Mutating a minibinder against a Penicillium cell wall galactomannoprotein

The target was the cell wall galactomannoprotein of Penicillium, with this sequence: MKTFLTISSVLAFAGLSICQNTCTADDVLNSLNAVEYYADKMQSVTDASSDNIDPSAPIFKNFESQTKHFNEDLQCTFNTTQAEQTAICSAYETFATSQLSYLHVADGRASYEKNGHGDNAVKMHGYILQSQHALENYTTQVKAAAASCVDRIDTVYTPLGTQLQKLQQAYPGTA

The starting binder had this sequence: MTKDEEDKAIIRELLDADDRGEITFIQANRLFRAQFPNAKSLNFDTGKSRKQPARLARLVEEVIAEREREAQ

Here is the predicted structure of the unmutated complex.
Amino acid sequence: MKTFLTISSVLAFAGLSICQNTCTADDVLNSLNAVEYYADKMQSVTDASSDNIDPSAPIFKNFESQTKHFNEDLQCTFNTTQAEQTAICSAYETFATSQLSYLHVADGRASYEKNGHGDNAVKMHGYILQSQHALENYTTQVKAAAASCVDRIDTVYTPLGTQLQKLQQAYPGTA
Amino acid sequence: MTKDEEDKAIIRELLDADDRGEITFIQANRLFRAQFPNAKSLNFDTGKSRKQPARLARLVEEVIAEREREAQ
């Protein structure tokens, strides 16, 4: 038998904490940290790329992981203090900065991908569409967790939505 | 197996179970805090990490880096 936790042991222990219907501020902040990490990672992978190093497979995997977090992390209700909501809005702004930075870099690569890697550009279009949809739903949940500062969230979300729409055009869904 | 290797294996299993959809990321964080004294939530190092005990922060960073190398 392994000395490590099995999933059965992990789930049994988690059952003692049982109500997953309500998320704490810490749960929201950890989710925002994770999605920011994937944005930073996608930018780092892209920045390290060259003609000899195709970044597509790691980019697709990181998009997939980030989109999973957007879809799954905040399937809950919230009971947060105003101080906690302020922290959530600050963390969302930090995530949005990283996400937008990556989306600009991705836009700058679109011609290169189309000219030499057309199949990857079509796949990228699909990931962008899935990401946009998931991020809209995720942002709705972050706003529910931080109702006192939704205007701050809307302010930084707007350029993300605009850049995602621009990327859909830059990475056409067909060759 | 060293204590570090044992602890990293626990951290890795939490992240892998989340990837497989067997637990949520929130459940993984709650289990992480239950397993390690004085832990703050499991988080990825973005340079903006919340304060963890220094040893635990290092182990988490190592597991994340190892998992990412394996994914390439």
């Amino acid at each position: 038998m392994k000395t490590f936790l099995t999933i059965s042991s992990v789930l049994a222990f988690a059952g003692l904490s049982i109500c997953q219907n309500t998320c704490t501020a810490d749960d929201v902040l950890n989710s925002l940290n994770a999605v920011e990490y994937y944005a930073d990672k996608m930018q780092s992978v892209t920045d390290a790329s060259s003609d000899n190093i195709d970044p597509s497979a790691p980019i697709f995997k990181n998009f997939e992981s980030q989109t999973k977090h957007f879809n799954e992390d905040l399937q809950c209700t919230f009971n947060t203090t105003q101080a906690e909501q302020t922290a959530i809005c600050s963390a969302y702004e930090t995530f949005a900065t990283s996400q937008l930075s990556y989306l600009h870099v991705a836009d700058g690569r679109a011609s290169y991908e189309k000219n030499g890697h057309g199949d990857n550009a079509v796949k990228m279009h699909g990931y962008i569409l899935q990401s946009q949809h998931a991020l809209e739903n995720y942002t709705t949940q972050v706003k529910a967790a931080a109702a006192s500062c939704v205007d701050r969230i809307d302010t930084v979300y707007t350029p993300l939505g605009t850049q995602l729409q621009k990327l859909q055009q830059a990475y056409p869904g067909t060759a | 197996m060293t204590k570090d290797e044992e602890d990293k294996a626990i951290i890795r299993e939490l992240l892998d179970a989340d990837d497989r959809g067997e637990i949520t990321f929130i459940q993984a964080n709650r289990l992480f805090r239950a397993q390690f004294p004085n832990a703050k939530s499991l988080n990825f190092d973005t340079g903006k990490s919340r304060k963890q005990p220094a040893r635990l922060a290092r182990l988490v960073e190592e597991v994340i880096a190892e998992r990412e190398r394996e994914a390439q």

All structures and binding effects described here were predicted by computation, and none was measured in an experiment.

The first variant carried R33->K in the binder's second helix, where the arginine only grazed target D26. Predicted affinity rose, and this became the working design. The lysine formed a salt bridge with D26. Since both side chains are positive, the gain probably came from placing the charge better.

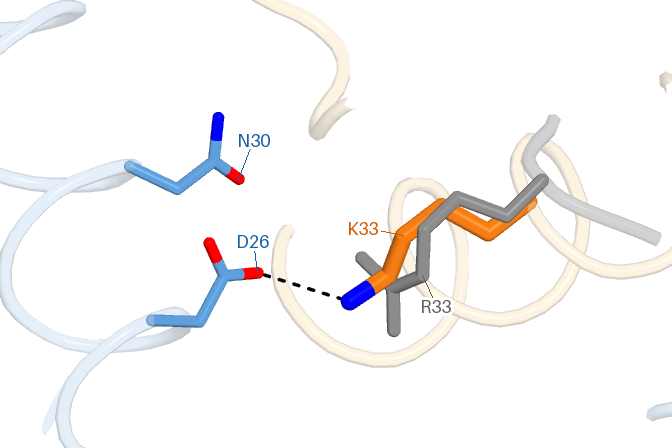
R33->K near target D26 and N30, with the old side chain gray, the new one orange and target residues blue. Dashes in these pictures mark polar contacts in a single prediction; only those that persist from model to model count as bonds in the text.

R50->K made the same exchange in the loop after the second helix, where the arginine had its own salt bridge to target D26. Predicted affinity fell. The lysine found no lasting partner, and binder T46 lost its packing against target E36 and Y37. This position seemed to need arginine's longer reach.

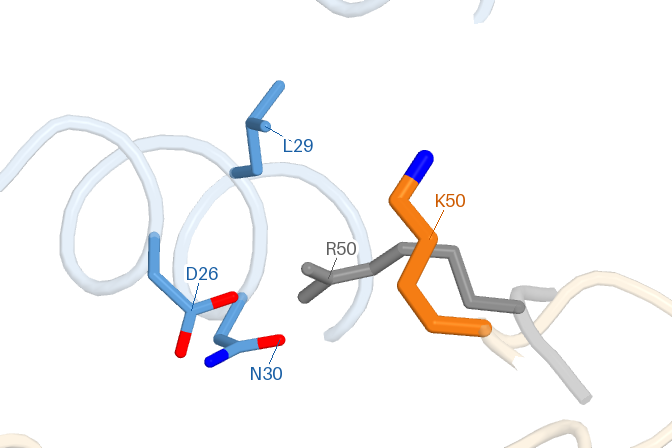
R50->K beside target D26, L29 and N30.

T46->R replaced that loop threonine, which rested against target E36 and Y37. The result was a predicted loss. The arginine made no stable contact, despite the chance of pairing with acidic E36. A compact side chain probably fitted this surface better than a long, flexible one.

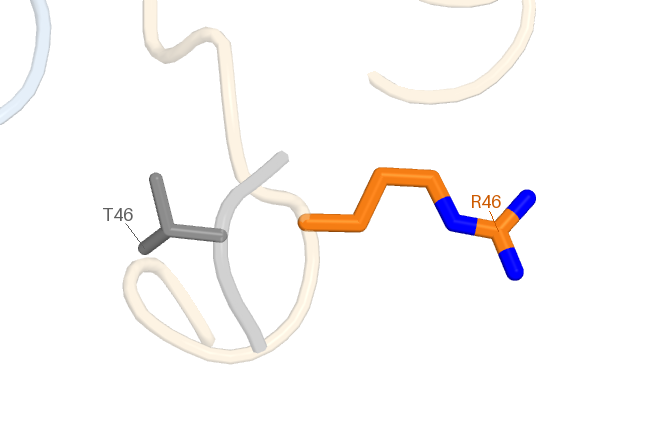
T46->R, with the old binder laid onto the new pose.

F25->L/E68->D shortened two side chains. Binder F25, in the second helix, lay against target N30, A34, H69 and D73, while binder E68, in the third, made a hydrogen bond to target Y37 and a salt bridge to K41. The modelled interaction got weaker. The leucine traded target A34 for S31, and the aspartate kept the polar bonds but stopped packing against K41. Either change could have loosened the fit.

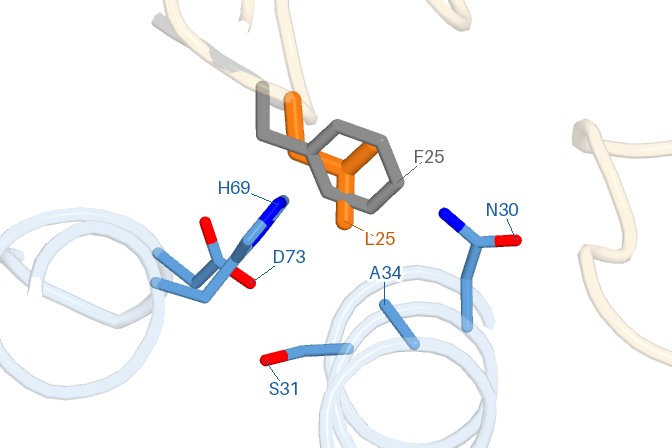
F25->L among target N30, S31, A34, H69 and D73.

F44->Y added a hydroxyl to a loop residue whose ring nestled against target A34, Y37 and Y38 and whose backbone bonded to target N33. Predicted binding was weaker. The tyrosine lost Y38 while keeping the other contacts, suggesting that the site accommodated a polar ring tip poorly.

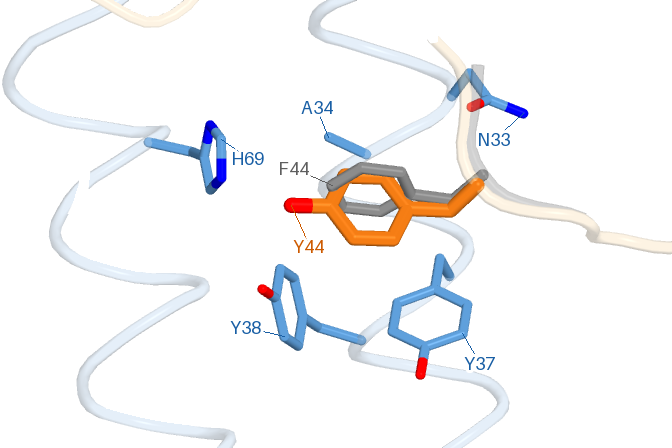
F44->Y with target N33, A34, Y37, Y38 and H69.

D18->E lengthened an acid in the first helix that made a salt bridge and a backbone hydrogen bond to target K68, but also sat near negatively charged target E72. Predicted affinity was essentially unchanged, and the mutation was not kept. The glutamate only brushed target K68 and H69, so the original salt bridge may have been worth little overall.

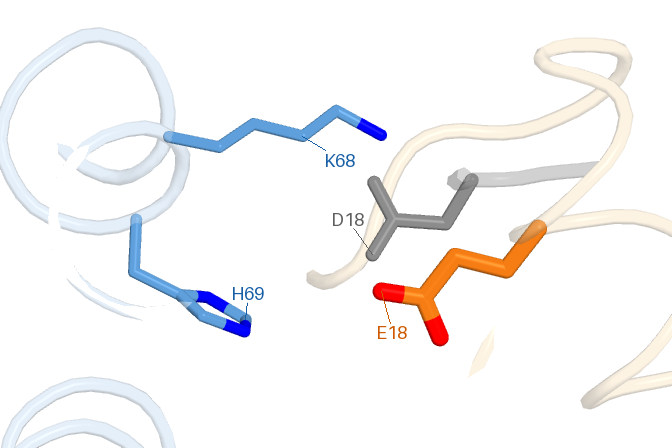
D18->E beside target K68 and H69.

I10->S/L42->Y changed a first-helix isoleucine with no regular target contact and a loop leucine whose backbone bonded to target N30. A large predicted loss followed, and the binder could no longer be placed reliably on the target. The serine may have weakened the binder's core, or the tyrosine may have crowded the loop, but their effects could not be separated.

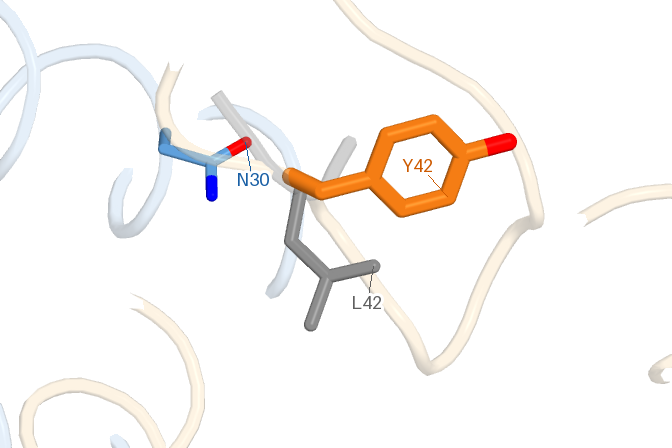
L42->Y near target N30.

E13->R/R50->L reversed the charge of a first-helix residue touching target I7 and removed the loop arginine paired with target D26. Predicted affinity fell sharply, leaving the binding arrangement uncertain. Loss of the salt bridge would agree with the result of R50->K, although the charge reversal may also have contributed.

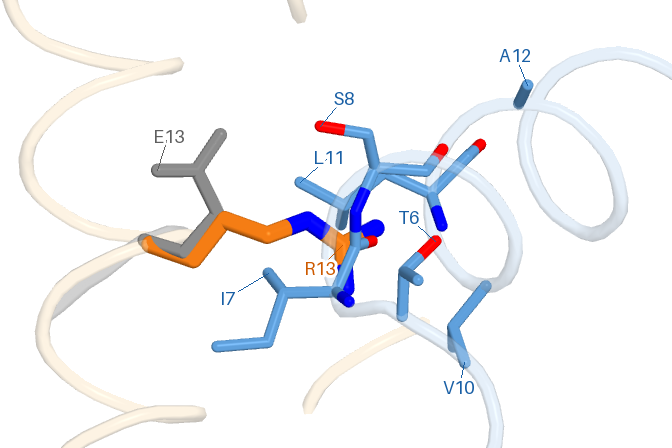
E13->R laid onto the earlier design's pose, near target residues including I7, V10 and L11.

F25->W enlarged the ring that sat against target N30, A34, H69 and D73. Predicted binding weakened, and the complex was too uncertain for new contacts to be read. Together with the leucine variant, this hinted at a site sized for phenylalanine, though leucine was never tried alone.

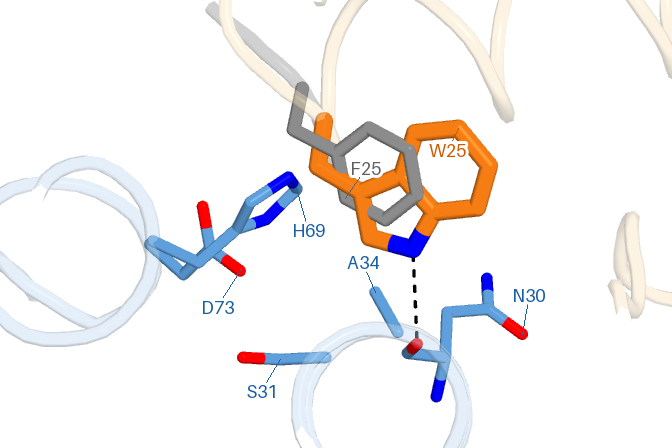
F25->W among target N30, S31, A34, H69 and D73.

E68->H replaced the glutamate that bonded to target Y37 and K41. The modelled interaction got much weaker, with no dependable placement of the binder. Histidine lacks the negative charge that let both glutamate and aspartate pair with K41, which plausibly explained the size of the loss.

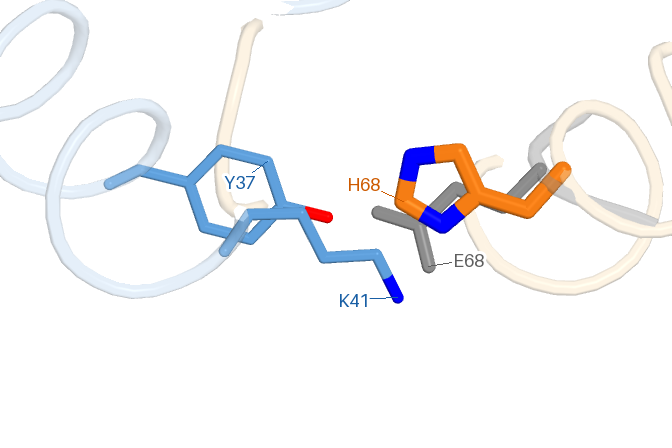
E68->H laid onto the earlier design's pose, beside target Y37 and K41.

S41->G removed a loop side chain that hydrogen-bonded to target D26 and leaned on N30. It brought a predicted gain and joined K33 in the working design. The glycine hardly touched N30, and binder L42 lost its backbone bond there, but binder R50 gained packing against target L29 and a hydrogen bond to N30. Glycine's backbone freedom may have let the loop settle in a way that outweighed the lost bonds.

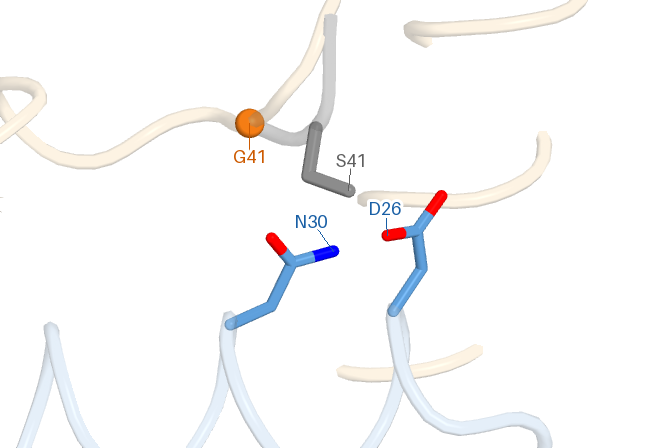
S41->G beside target D26 and N30.

D18->Y/N43->V exchanged the first-helix aspartate paired with target K68 and a loop asparagine resting on target N33. Predicted binding was stronger, and both mutations were carried forward. The tyrosine lay against target K68 and H69, with a backbone hydrogen bond to the former and a hydrogen bond to the latter. The valine only skimmed N33, while binder K48 gained packing against target E36 and a salt bridge to D40. The ring's broad surface was a plausible cause, but the valine could also have helped by reshaping the loop.

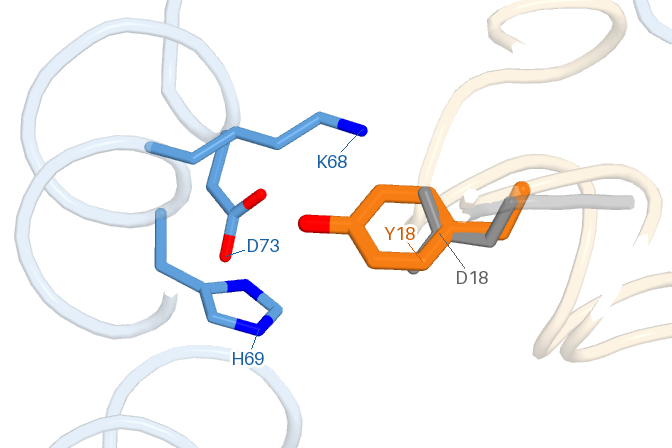
D18->Y with target K68, H69 and D73.

R30->L put a hydrophobic residue in place of a second-helix arginine salt-bridged to target D27. Predicted affinity held about level, and the working design kept the arginine. The leucine made only glancing contact with target Q20, while binder D19 gained a backbone bond to target K68. That bond may have compensated, or the salt bridge may have added little, as is common for charges exposed to water.

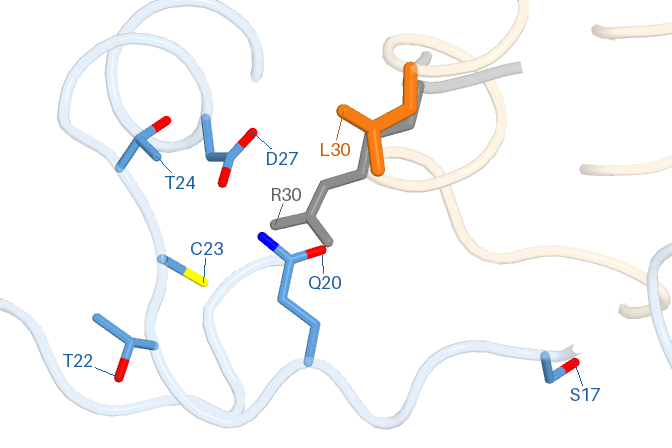
R30->L near target residues including Q20, T22 and D27.

E61->M altered a third-helix glutamate that had no consistent target contact. The modelled interaction got stronger, and the methionine entered the working design. It touched target Y37 only lightly, and binder S49 gained a hydrogen bond to target N33. These small changes did not clearly explain the gain.

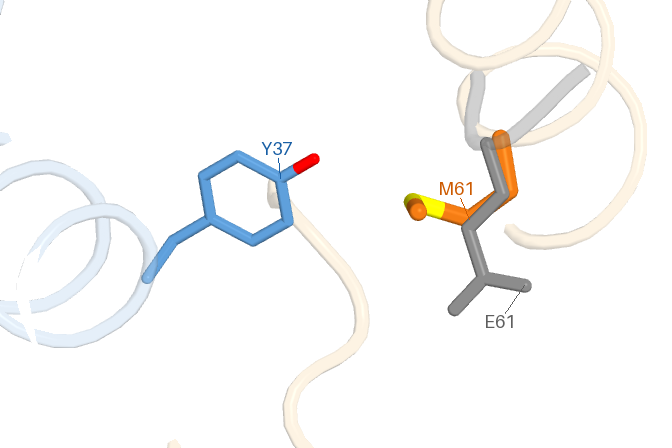
E61->M beside target Y37.

L42->N made a loop position polar where the leucine now only grazed target N33. The predicted loss was large. The asparagine pressed against target N30 and bonded to its backbone, but binder N29 and K40 lost their hydrogen bonds to that residue, and binder R30 lost its bond to the backbone of target T22. The leucine may have supported the loop's shape, which would also fit the earlier variant containing L42->Y.

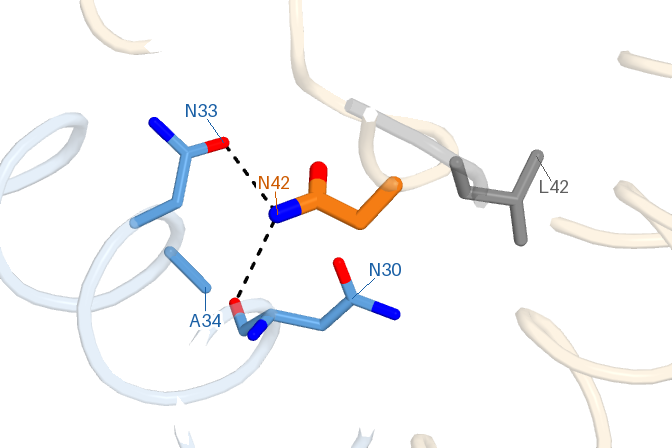
L42->N with target N30, N33 and A34.

L14->Y placed an aromatic ring at a first-helix position with no lasting target contact. Predicted affinity fell. The tyrosine scarcely reached target I7, and although binder Y18 regained a hydrogen bond to target H69, binder S49 lost its bond to target N33. The larger residue may have disturbed the binder's own packing.

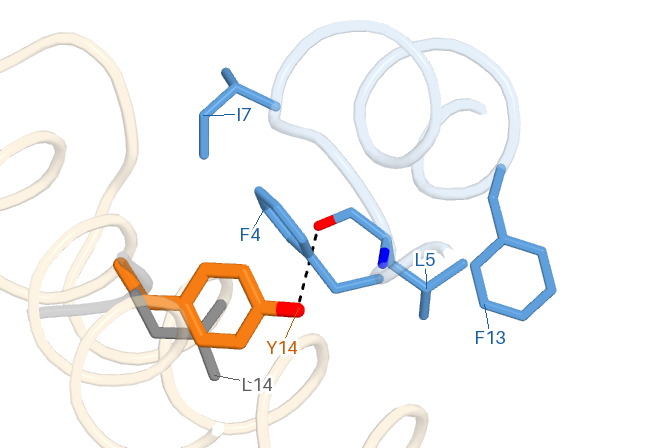
L14->Y near target F4, L5, I7 and F13.

The best design overall combined D18->Y/R33->K/S41->G/N43->V/E61->M. Its predicted binding was far stronger than that of the starting binder, and its interface was modelled with confidence. Its sequence was: MTKDEEDKAIIRELLDAYDRGEITFIQANRLFKAQFPNAKGLVFDTGKSRKQPARLARLVMEVIAEREREAQ

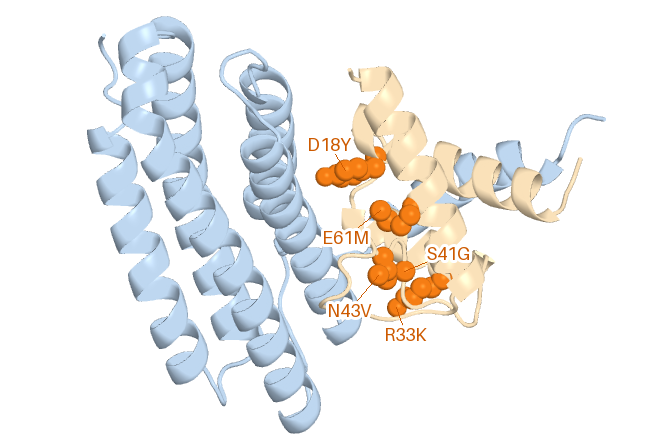
The final complex, with the target pale blue, the binder pale orange and the side chains that differ from the start as orange spheres.

The predictions favored a binder that laid aromatic rings against the target's helices. Binder F25 covered target A34, H69 and D73, and binder F44 covered target A34, Y37 and Y38, with phenylalanine preferred over the alternatives tried. Binder Y18 added a ring against target K68 and H69, although its predicted benefit was seen only alongside V43.

They also favored matched charges of suitable reach: binder K33 and R50 for target D26, and binder E68 for target K41 and nearby Y37. The salt bridge from binder R30 appeared more dispensable. The binder's loop did best with glycine at 41, leucine at 42 and a compact threonine at 46, and methionine was preferred to glutamate at 61. On the binder, the predictions argued against enlarging the phenylalanines, shortening R50, removing the charge at 68, or assuming that leucines such as L14 and L42 were free to change because they made little contact with the target.